Substitutions in a minibinder against a Bacillota 3-hydroxyacyl-[acyl-carrier-protein] dehydratase

Target dehydratase: MRPILNADQIRNILPHKWPFLFLDKVIQLEPGKSGIGIKNVTVSEPFFEGHFPNESIMPGVLIIEALAQMTAVVYVTGELAKIDTLGACSPKIDPSSYVGYLVSVRNMKFLKPVVPGDQLELHVQIGRSLGLISQVEITAYVDKKKVATGSIQVSKRVEEI

Starting minibinder: SERELRELIAEMRRLQQKLNRMLRSGNASREEIQEAYREWQRLVLAFNRLEIRYGDRLDEDAVDEGATMLVRASESLTRLMRQ

In silico complex, binder last:
Amino acid sequence: MRPILNADQIRNILPHKWPFLFLDKVIQLEPGKSGIGIKNVTVSEPFFEGHFPNESIMPGVLIIEALAQMTAVVYVTGELAKIDTLGACSPKIDPSSYVGYLVSVRNMKFLKPVVPGDQLELHVQIGRSLGLISQVEITAYVDKKKVATGSIQVSKRVEEI
Amino acid sequence: SERELRELIAEMRRLQQKLNRMLRSGNASREEIQEAYREWQRLVLAFNRLEIRYGDRLDEDAVDEGATMLVRASESLTRLMRQ
């Protein structure tokens, strides 16, 4: 099945560049609500540089970063859909200008180690908002087994109004 | 241990302060940005080893704080590399 968004399309949405872009593709997307992204974990990742054998474990913080990037895709595509609905459109609007920022990480649990050769499925669901802050439920899977779960809070950029 | 985690969080805070100064100046050199990236990498790995070694015995709020700080630092580094 073709991805909903490929890597080039993701680069047009997110400000992230190598070595911080962790999304390879998006396979499900409900703009503004939820989505599923893919990260292939390889031996070539910069965060494995200098590791001894048998210590190649992807840091949990980087799994969170990947989930946050998937969250940004869901959020930005939702905002773009609203602009199209209102008829306010400019081809000069940079989609990355709608990327918010991380407020906090909450209740993260890392259930299984993630190693080179794993394919992460990055599931995010945007929940209720309190003003400019939204709670987002995040879960990562490898081979249909949970490897990480928790939530994050994200905030909209103030100047976008 | 909790002391080790608190010490890492203090290091993360100093890194974020450094990153904030670099962003405000707009004139950080490639070398300075690369040094900050290596420092960030070291902290990510140290935090990862604490999580693996101690697991659920670590204070959950402090773990959440450390994770928050490291993810925010990566976003600051992303902005610096776009300069």
């Amino acid at each position: 099945m073709r991805p909903i968004l490929n890597a080039d399309q993701i680069r047009n949405i997110l400000p992230h560049k190598w070595p911080f872009l962790f999304l390879d593709k998006v396979i499900q997307l409900e703009p503004g609500k939820s989505g599923i992204g893919i990260k292939n974990v390889t031996v070539s990742e910069p965060f494995f540089e200098g590791h001894f054998p048998n210590e190649s474990i992807m840091p949990g913080v980087l799994i969170i970063e990947a989930l946050a990037q998937m969250t940004a895709v869901v959020y930005v595509t939702g905002e773009l859909a609203k602009i199209d609905t209102l008829g306010a459109c400019s081809p000069k609007i940079d989609p990355s200008s709608y990327v918010g920022y991380l407020v906090s990480v909450r209740n993260m649990k890392f259930l299984k180690p993630v190693v080179p050769g794993d394919q992460l499925e990055l599931h995010v669901q945007i929940g209720r908002s309190l003003g400019l802050i939204s709670q987002v439920e995040i879960t990562a899977y490898v081979d249909k087994k949970k490897v990480a779960t928790g939530s994050i809070q994200v905030s909209k950029r103030v100047e976008e109004i | 241990s909790e002391r080790e985690l608190r010490e890492l969080i203090a290091e993360m805070r100093r890194l974020q302060q450094k990153l904030n100064r670099m962003l405000r100046s707009g004139n950080a050199s490639r070398e300075e940005i690369q040094e900050a990236y290596r420092e960030w990498q070291r902290l990510v790995l140290a935090f990862n080893r604490l999580e693996i070694r101690y697991g659920d015995r670590l204070d959950e709020d402090a773990v959440d704080e450390g994770a928050t700080m490291l993810v925010r630092a990566s976003e600051s580094l992303t902005r610096l590399m776009r300069q």

Every structure and every effect on binding described here came from computation, not from an experiment.

1. N48V changed a residue on binder helix 2 that lay against target P59. Under N48V, predicted affinity fell sharply from that of the starting design, which remained the baseline, or best design so far. The valine still met P59 and added target F52, so lost packing was no explanation; the site probably preferred a polar group.

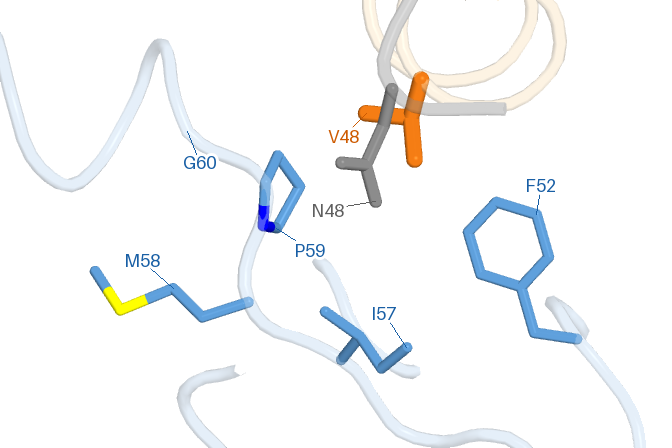
N48V with target F52, P59 and G60; close-ups show the old side chain gray, the new one orange and target residues blue. Each close-up shows one of several predicted models, with close polar atoms joined by dashes; only those that persist from model to model count as bonds in the text.

2. R49Y/L70V/V71F/R82M replaced binder R49 on helix 2, salt-bridged to target E55, and helix 3 residues L70, V71 and R82, which touched target V61, I64/E65/L102 and P15, respectively. Judged against the baseline, the predicted effect was a large reduction in binding. The variant could not be placed reliably on the target. Phenylalanine may have crowded the valine's site, but no substitution could be singled out.

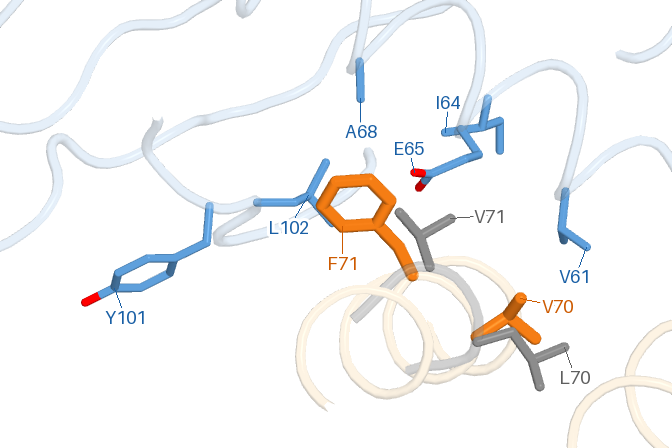
V71F and L70V with target V61, I64, E65 and L102.

3. Y37F/D64E/E75D/R79K made conservative changes on helices 2 and 3. Binder Y37 rested on target P19 and F20, D64 met the target's V105–N107 stretch, and E75 and R79 sat near like charges, target E65 and R157. The modelled effect on binding was detrimental. Every partner was retained, including both unfavorable charge pairings, so the contacts left the loss unexplained.

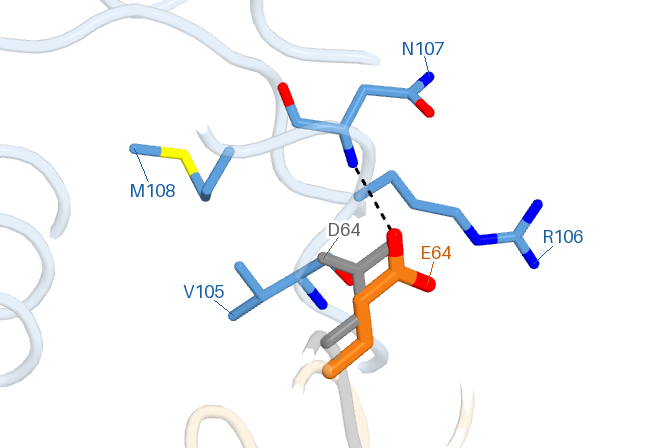
D64E with target V105, R106 and N107.

4. V44I enlarged a helix 2 side chain touching target P59. Under V44I, predicted affinity held steady, and the baseline stood. The isoleucine also reached target V61 and L62, while binder E75 traded its proximity to target E65 for a hydrogen bond to the target's L102 backbone. This hydrophobic patch apparently had room for another carbon without rewarding it.

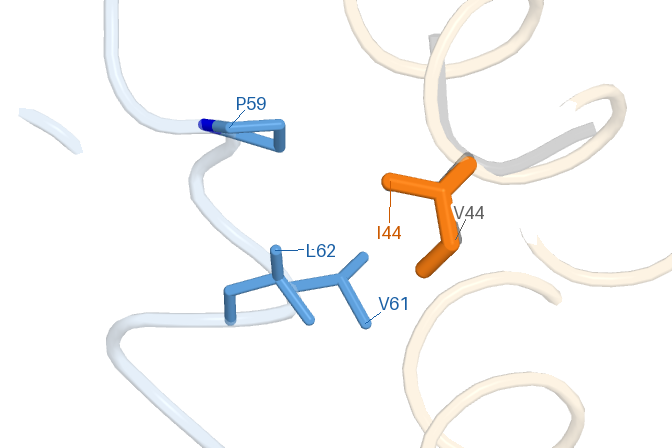
V44I with target P59, V61 and L62.

5. E60A/L70I/E75T/R79Q altered helix 3, where binder E60 paired with target K109, L70 touched target V61, and E75 and R79 faced like charges. Against the baseline, the computed effect on binding was neutral, and the variant was set aside. I70 kept V61, the other new residues made no lasting contact, and binder R82 gained a salt bridge to target D94. Gains and losses may have cancelled, or each may have mattered little.

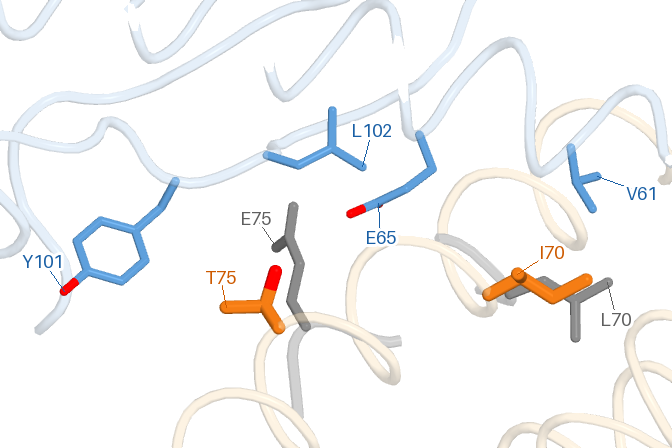
L70I and E75T with target V61, E65, Y101 and L102.

6. W40R replaced a helix 2 tryptophan lying on target F20 and L62. The predicted effect on binding was favorable, and this variant became the baseline. The arginine formed a salt bridge with target E65, while binder E75 lost its close approach to that glutamate and engaged target Y101 and L102. Giving E65 a countercharge was probably worth more than the aromatic packing surrendered.

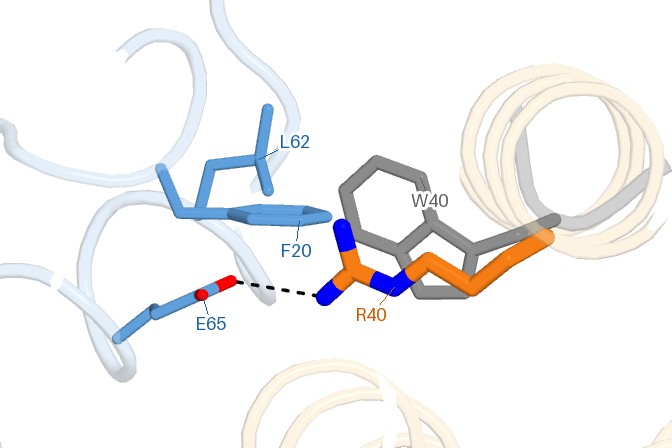
W40R with target F20, L62 and E65.

7. R40V/Q41E/V44M/L77Y changed binder R40, paired with target E65; Q41, grazing target F20; V44, on target P59, V61 and L62; and helix 3 residue L77, also on F20. Under these substitutions, predicted affinity dropped steeply. V40 and E41 only brushed the target, although M44 and Y77 both contacted F20. Losing the salt bridge was the likeliest cause, though it was not isolated.

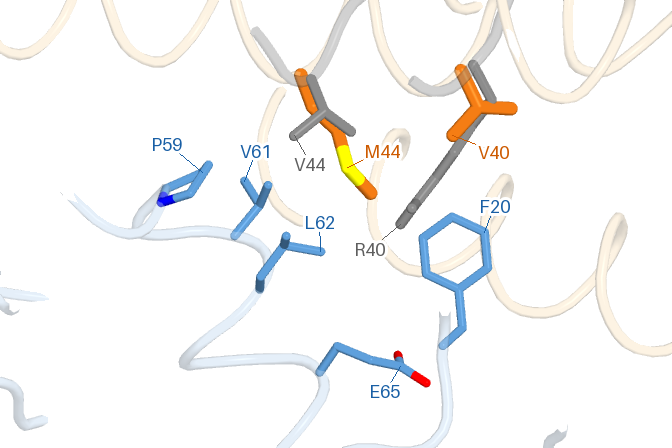
V44M and R40V with target F20, P59, V61, L62 and E65.

8. R72E reversed the charge of a helix 3 residue hydrogen-bonded to the backbone of target L102. Relative to the baseline, the modelled effect was a reduction in binding. The glutamate found no stable partner, presumably because it was shorter and could not donate a hydrogen bond to a backbone carbonyl.

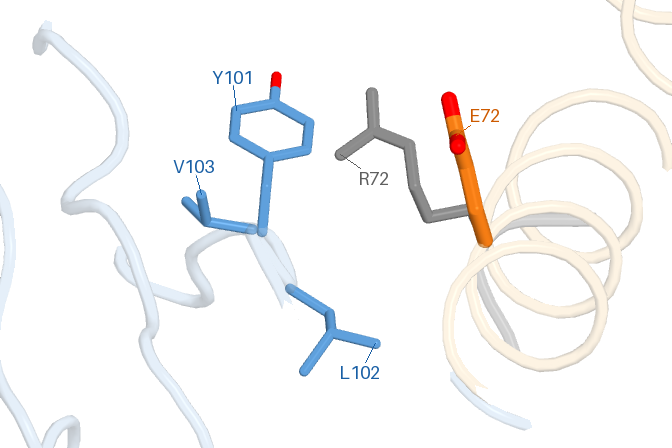
R72E with target Y101, L102 and V103.

9. V71T swapped a methyl for a hydroxyl on helix 3, where the valine packed against target E65 and L102. The predicted effect on binding was strongly detrimental, and no dependable bound arrangement emerged. Since the shape hardly changed, burying a polar group was the likely cost. With variant 2, this suggested a site that needed a compact, nonpolar side chain.

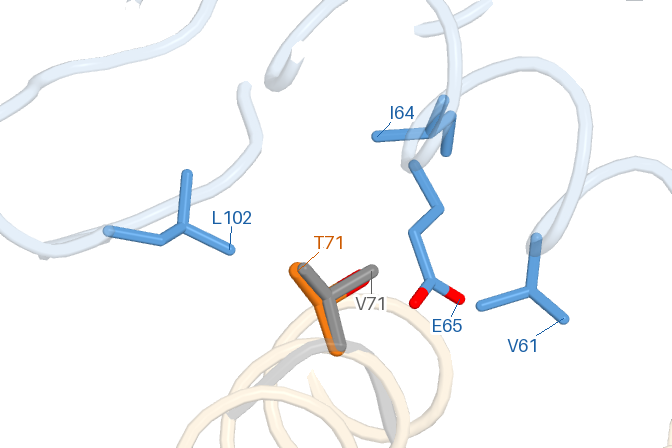
V71T laid onto the earlier design's pose, with target V61, I64, E65 and L102.

10. L45F put a ring on helix 2 where the leucine only skimmed target F47. Under L45F, computed affinity went down sharply. The model gave no trustworthy placement of the binder. The bulkier ring may have disturbed how the helix sat, but there were no contacts to confirm that.

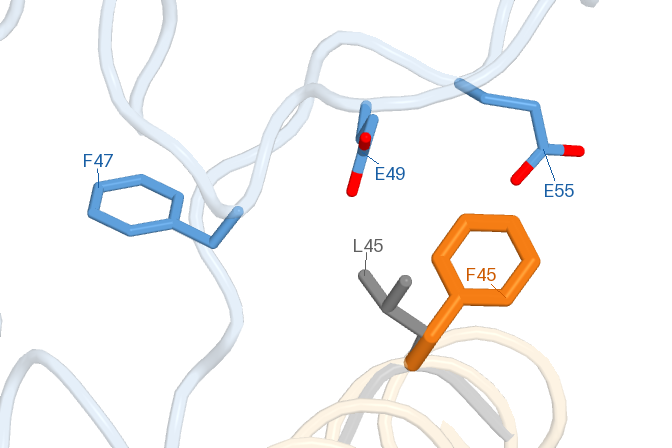
L45F laid onto the earlier design's pose, with target F47, E49 and E55.

11. E60F replaced the helix 3 glutamate paired with target K109. Judged against the baseline, the predicted effect on binding was neutral, and E60 stayed. The phenylalanine made no persistent contact. Together with variant 5, this marked the salt bridge as dispensable, perhaps because water weakened it at the interface's edge.

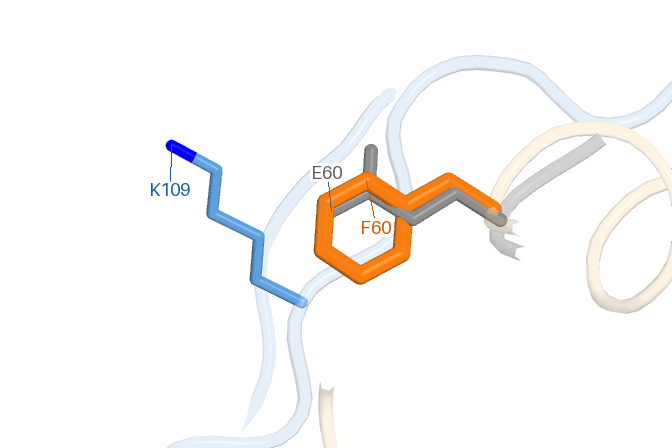
E60F with target K109.

12. E51K reversed a charge on helix 2 that lay in light contact with target F110. The modelled effect on binding was detrimental. The lysine held no target contact, and packing shifted elsewhere, with binder V44 leaving target V61 and binder V71 exchanging target E65 for I64. A positive charge may have been unwelcome near target K109, though no direct repulsion appeared.

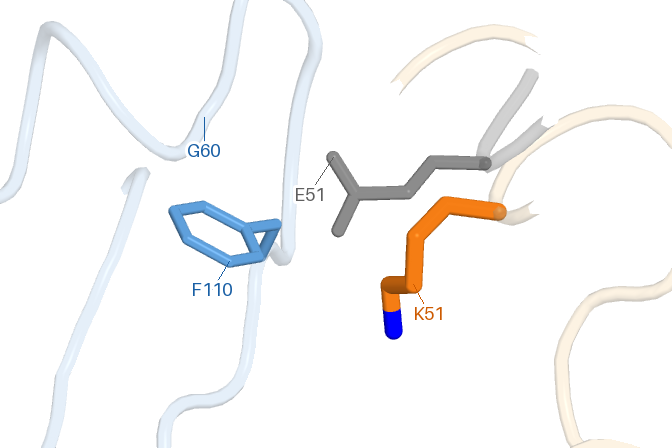
E51K with target G60 and F110.

13. R82N shortened a residue at the end of helix 3 that touched target P15, paired with D94 and hydrogen-bonded to S96. Under R82N, predicted affinity went up, and the substitution was carried forward. The asparagine hydrogen-bonded to the target's P15 backbone and to K17. A short, neutral amide probably suited this lysine-bearing loop better than a long, flexible cation.

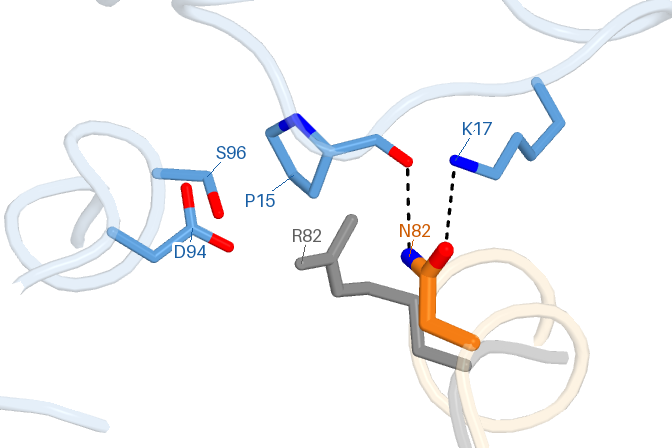
R82N with target P15, K17, D94 and S96.

14. N48D/I52Y/T78V/M81Q changed both interface helices. On helix 2, binder N48 touched target P59 and I52 had no regular partner; on helix 3, T78 met target P15 and H16, and M81 met F20. Against the baseline, the predicted effect was an improvement in binding, and all four were kept. D48 hydrogen-bonded to target H51 and the G60 backbone, while Y52 lay against target F52 and I57 and hydrogen-bonded to E55. V78 added target F20, and Q81 reached target K17 and the W18 backbone. Closer polar and nonpolar matching to these loops plausibly helped, but the credit could not be divided.

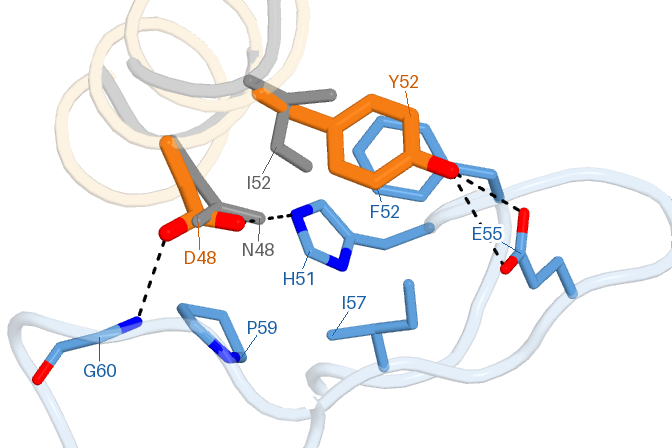
N48D and I52Y with target H51, F52, E55, I57, P59 and G60.

15. F47L trimmed a binder side chain on helix 2 that rested on target V61. The computed effect on binding was neutral, leaving the baseline unchanged. The leucine only grazed V61, but binder V44 regained contact with it and may have compensated.

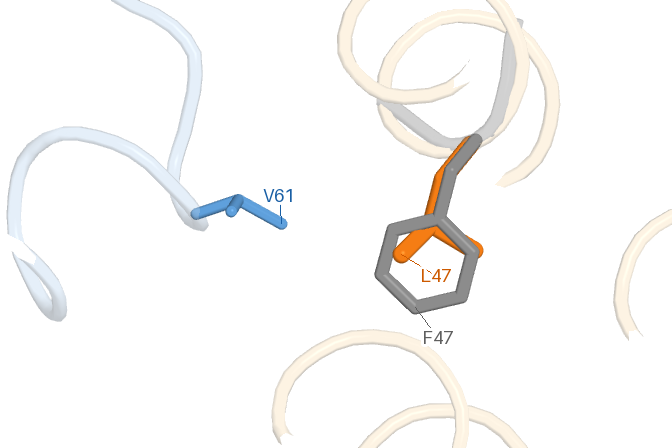
F47L with target V61.

16. E51L removed the charge from the helix 2 residue brushing target F110. Under E51L, predicted affinity held steady, and the substitution was not kept. The leucine touched F110 just as lightly. This suggested that E51K had suffered from adding a positive charge rather than from losing the glutamate.

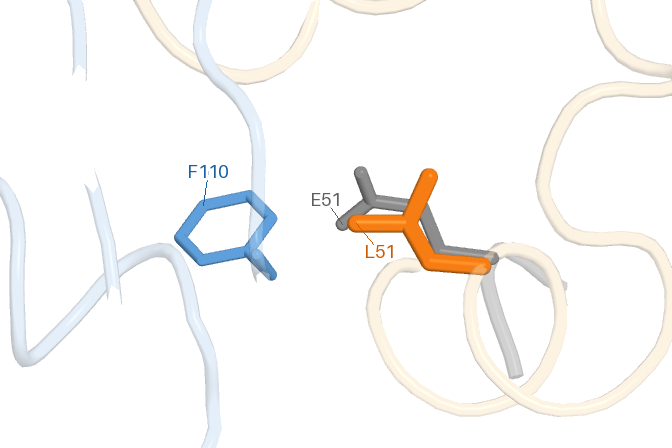
E51L with target F110.

17. L77T placed a smaller, polar residue on helix 3, where the leucine lay on target F20. Compared with the baseline, the modelled effect was a reduction in binding. The threonine still touched F20, but binder N20, L23 and R24 on helix 1 lost target I161. Threonine probably covered the ring less well and, as a poorer helix former, may have unsettled the bundle.

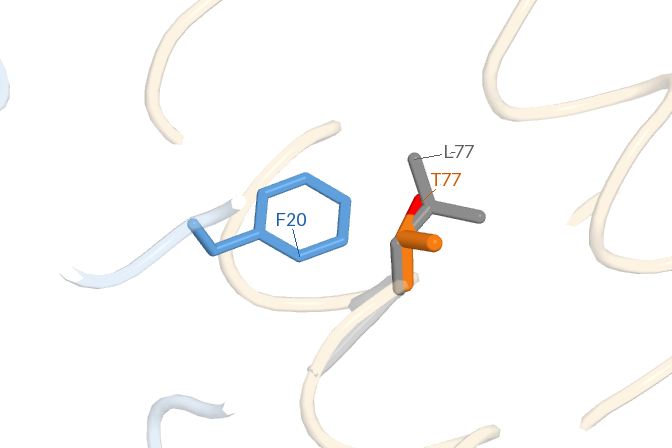
L77T with target F20.

18. Y37S/L45F/D48L/E75P replaced helix 2 residues Y37, on target P19 and F20; L45, on target H51; and D48, hydrogen-bonded to target H51 and G60. It also changed E75 on helix 3, which engaged target Y101 and L102. The predicted effect on binding was strongly detrimental. F45 and L48 packed against the target around F52 and P59, but D48's hydrogen bonds vanished, S37 scarcely reached F20, and P75 made no lasting contact. Any of these changes, or proline's distortion of the helix, could have contributed.

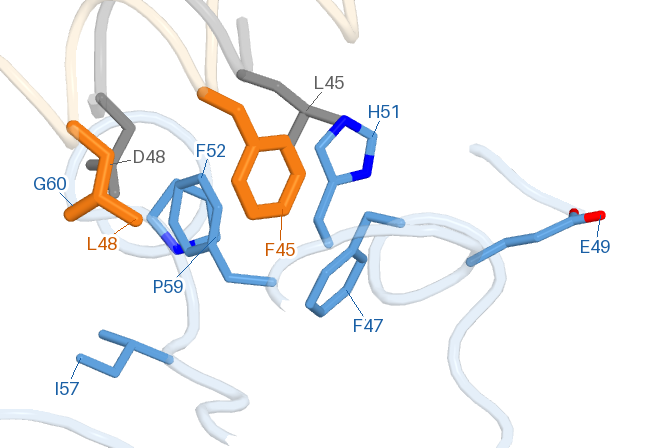
D48L and L45F with target F47, H51, F52, I57, P59 and G60.

The best design was variant 14, carrying W40R/N48D/I52Y/T78V/M81Q/R82N. It had a confidently modelled interface and was predicted to bind far better than the starting design.

Final minibinder: SERELRELIAEMRRLQQKLNRMLRSGNASREEIQEAYRERQRLVLAFDRLEYRYGDRLDEDAVDEGATMLVRASESLVRLQNQ

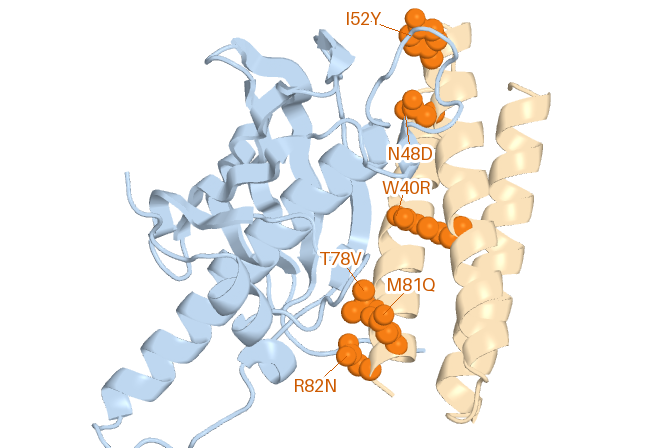
The final complex, with the target pale blue, the binder pale orange and side chains that differ from the start as orange spheres.

The predictions favored a binder that covered the target's hydrophobic patches while satisfying the polar groups beside them. Binder position 71 needed a compact nonpolar residue against target I64, E65 and L102, and leucine outperformed threonine at 77, on target F20. Arginine was preferred at 40, to pair with target E65, and at 72, to reach the target's L102 backbone. Asparagine suited 82, beside target P15 and K17. Position 48 favored a small polar side chain near target H51 and G60; D48, Y52, V78 and Q81 were supported only as a group.

Binder positions 44, 47 and 60 tolerated the single substitutions tried. The predictions argued against valine and probably leucine at 48, phenylalanine at 45, a hydroxyl and perhaps a ring at 71, lysine at 51 and glutamate at 72. Extra hydrophobic contact alone did not reliably improve predicted binding.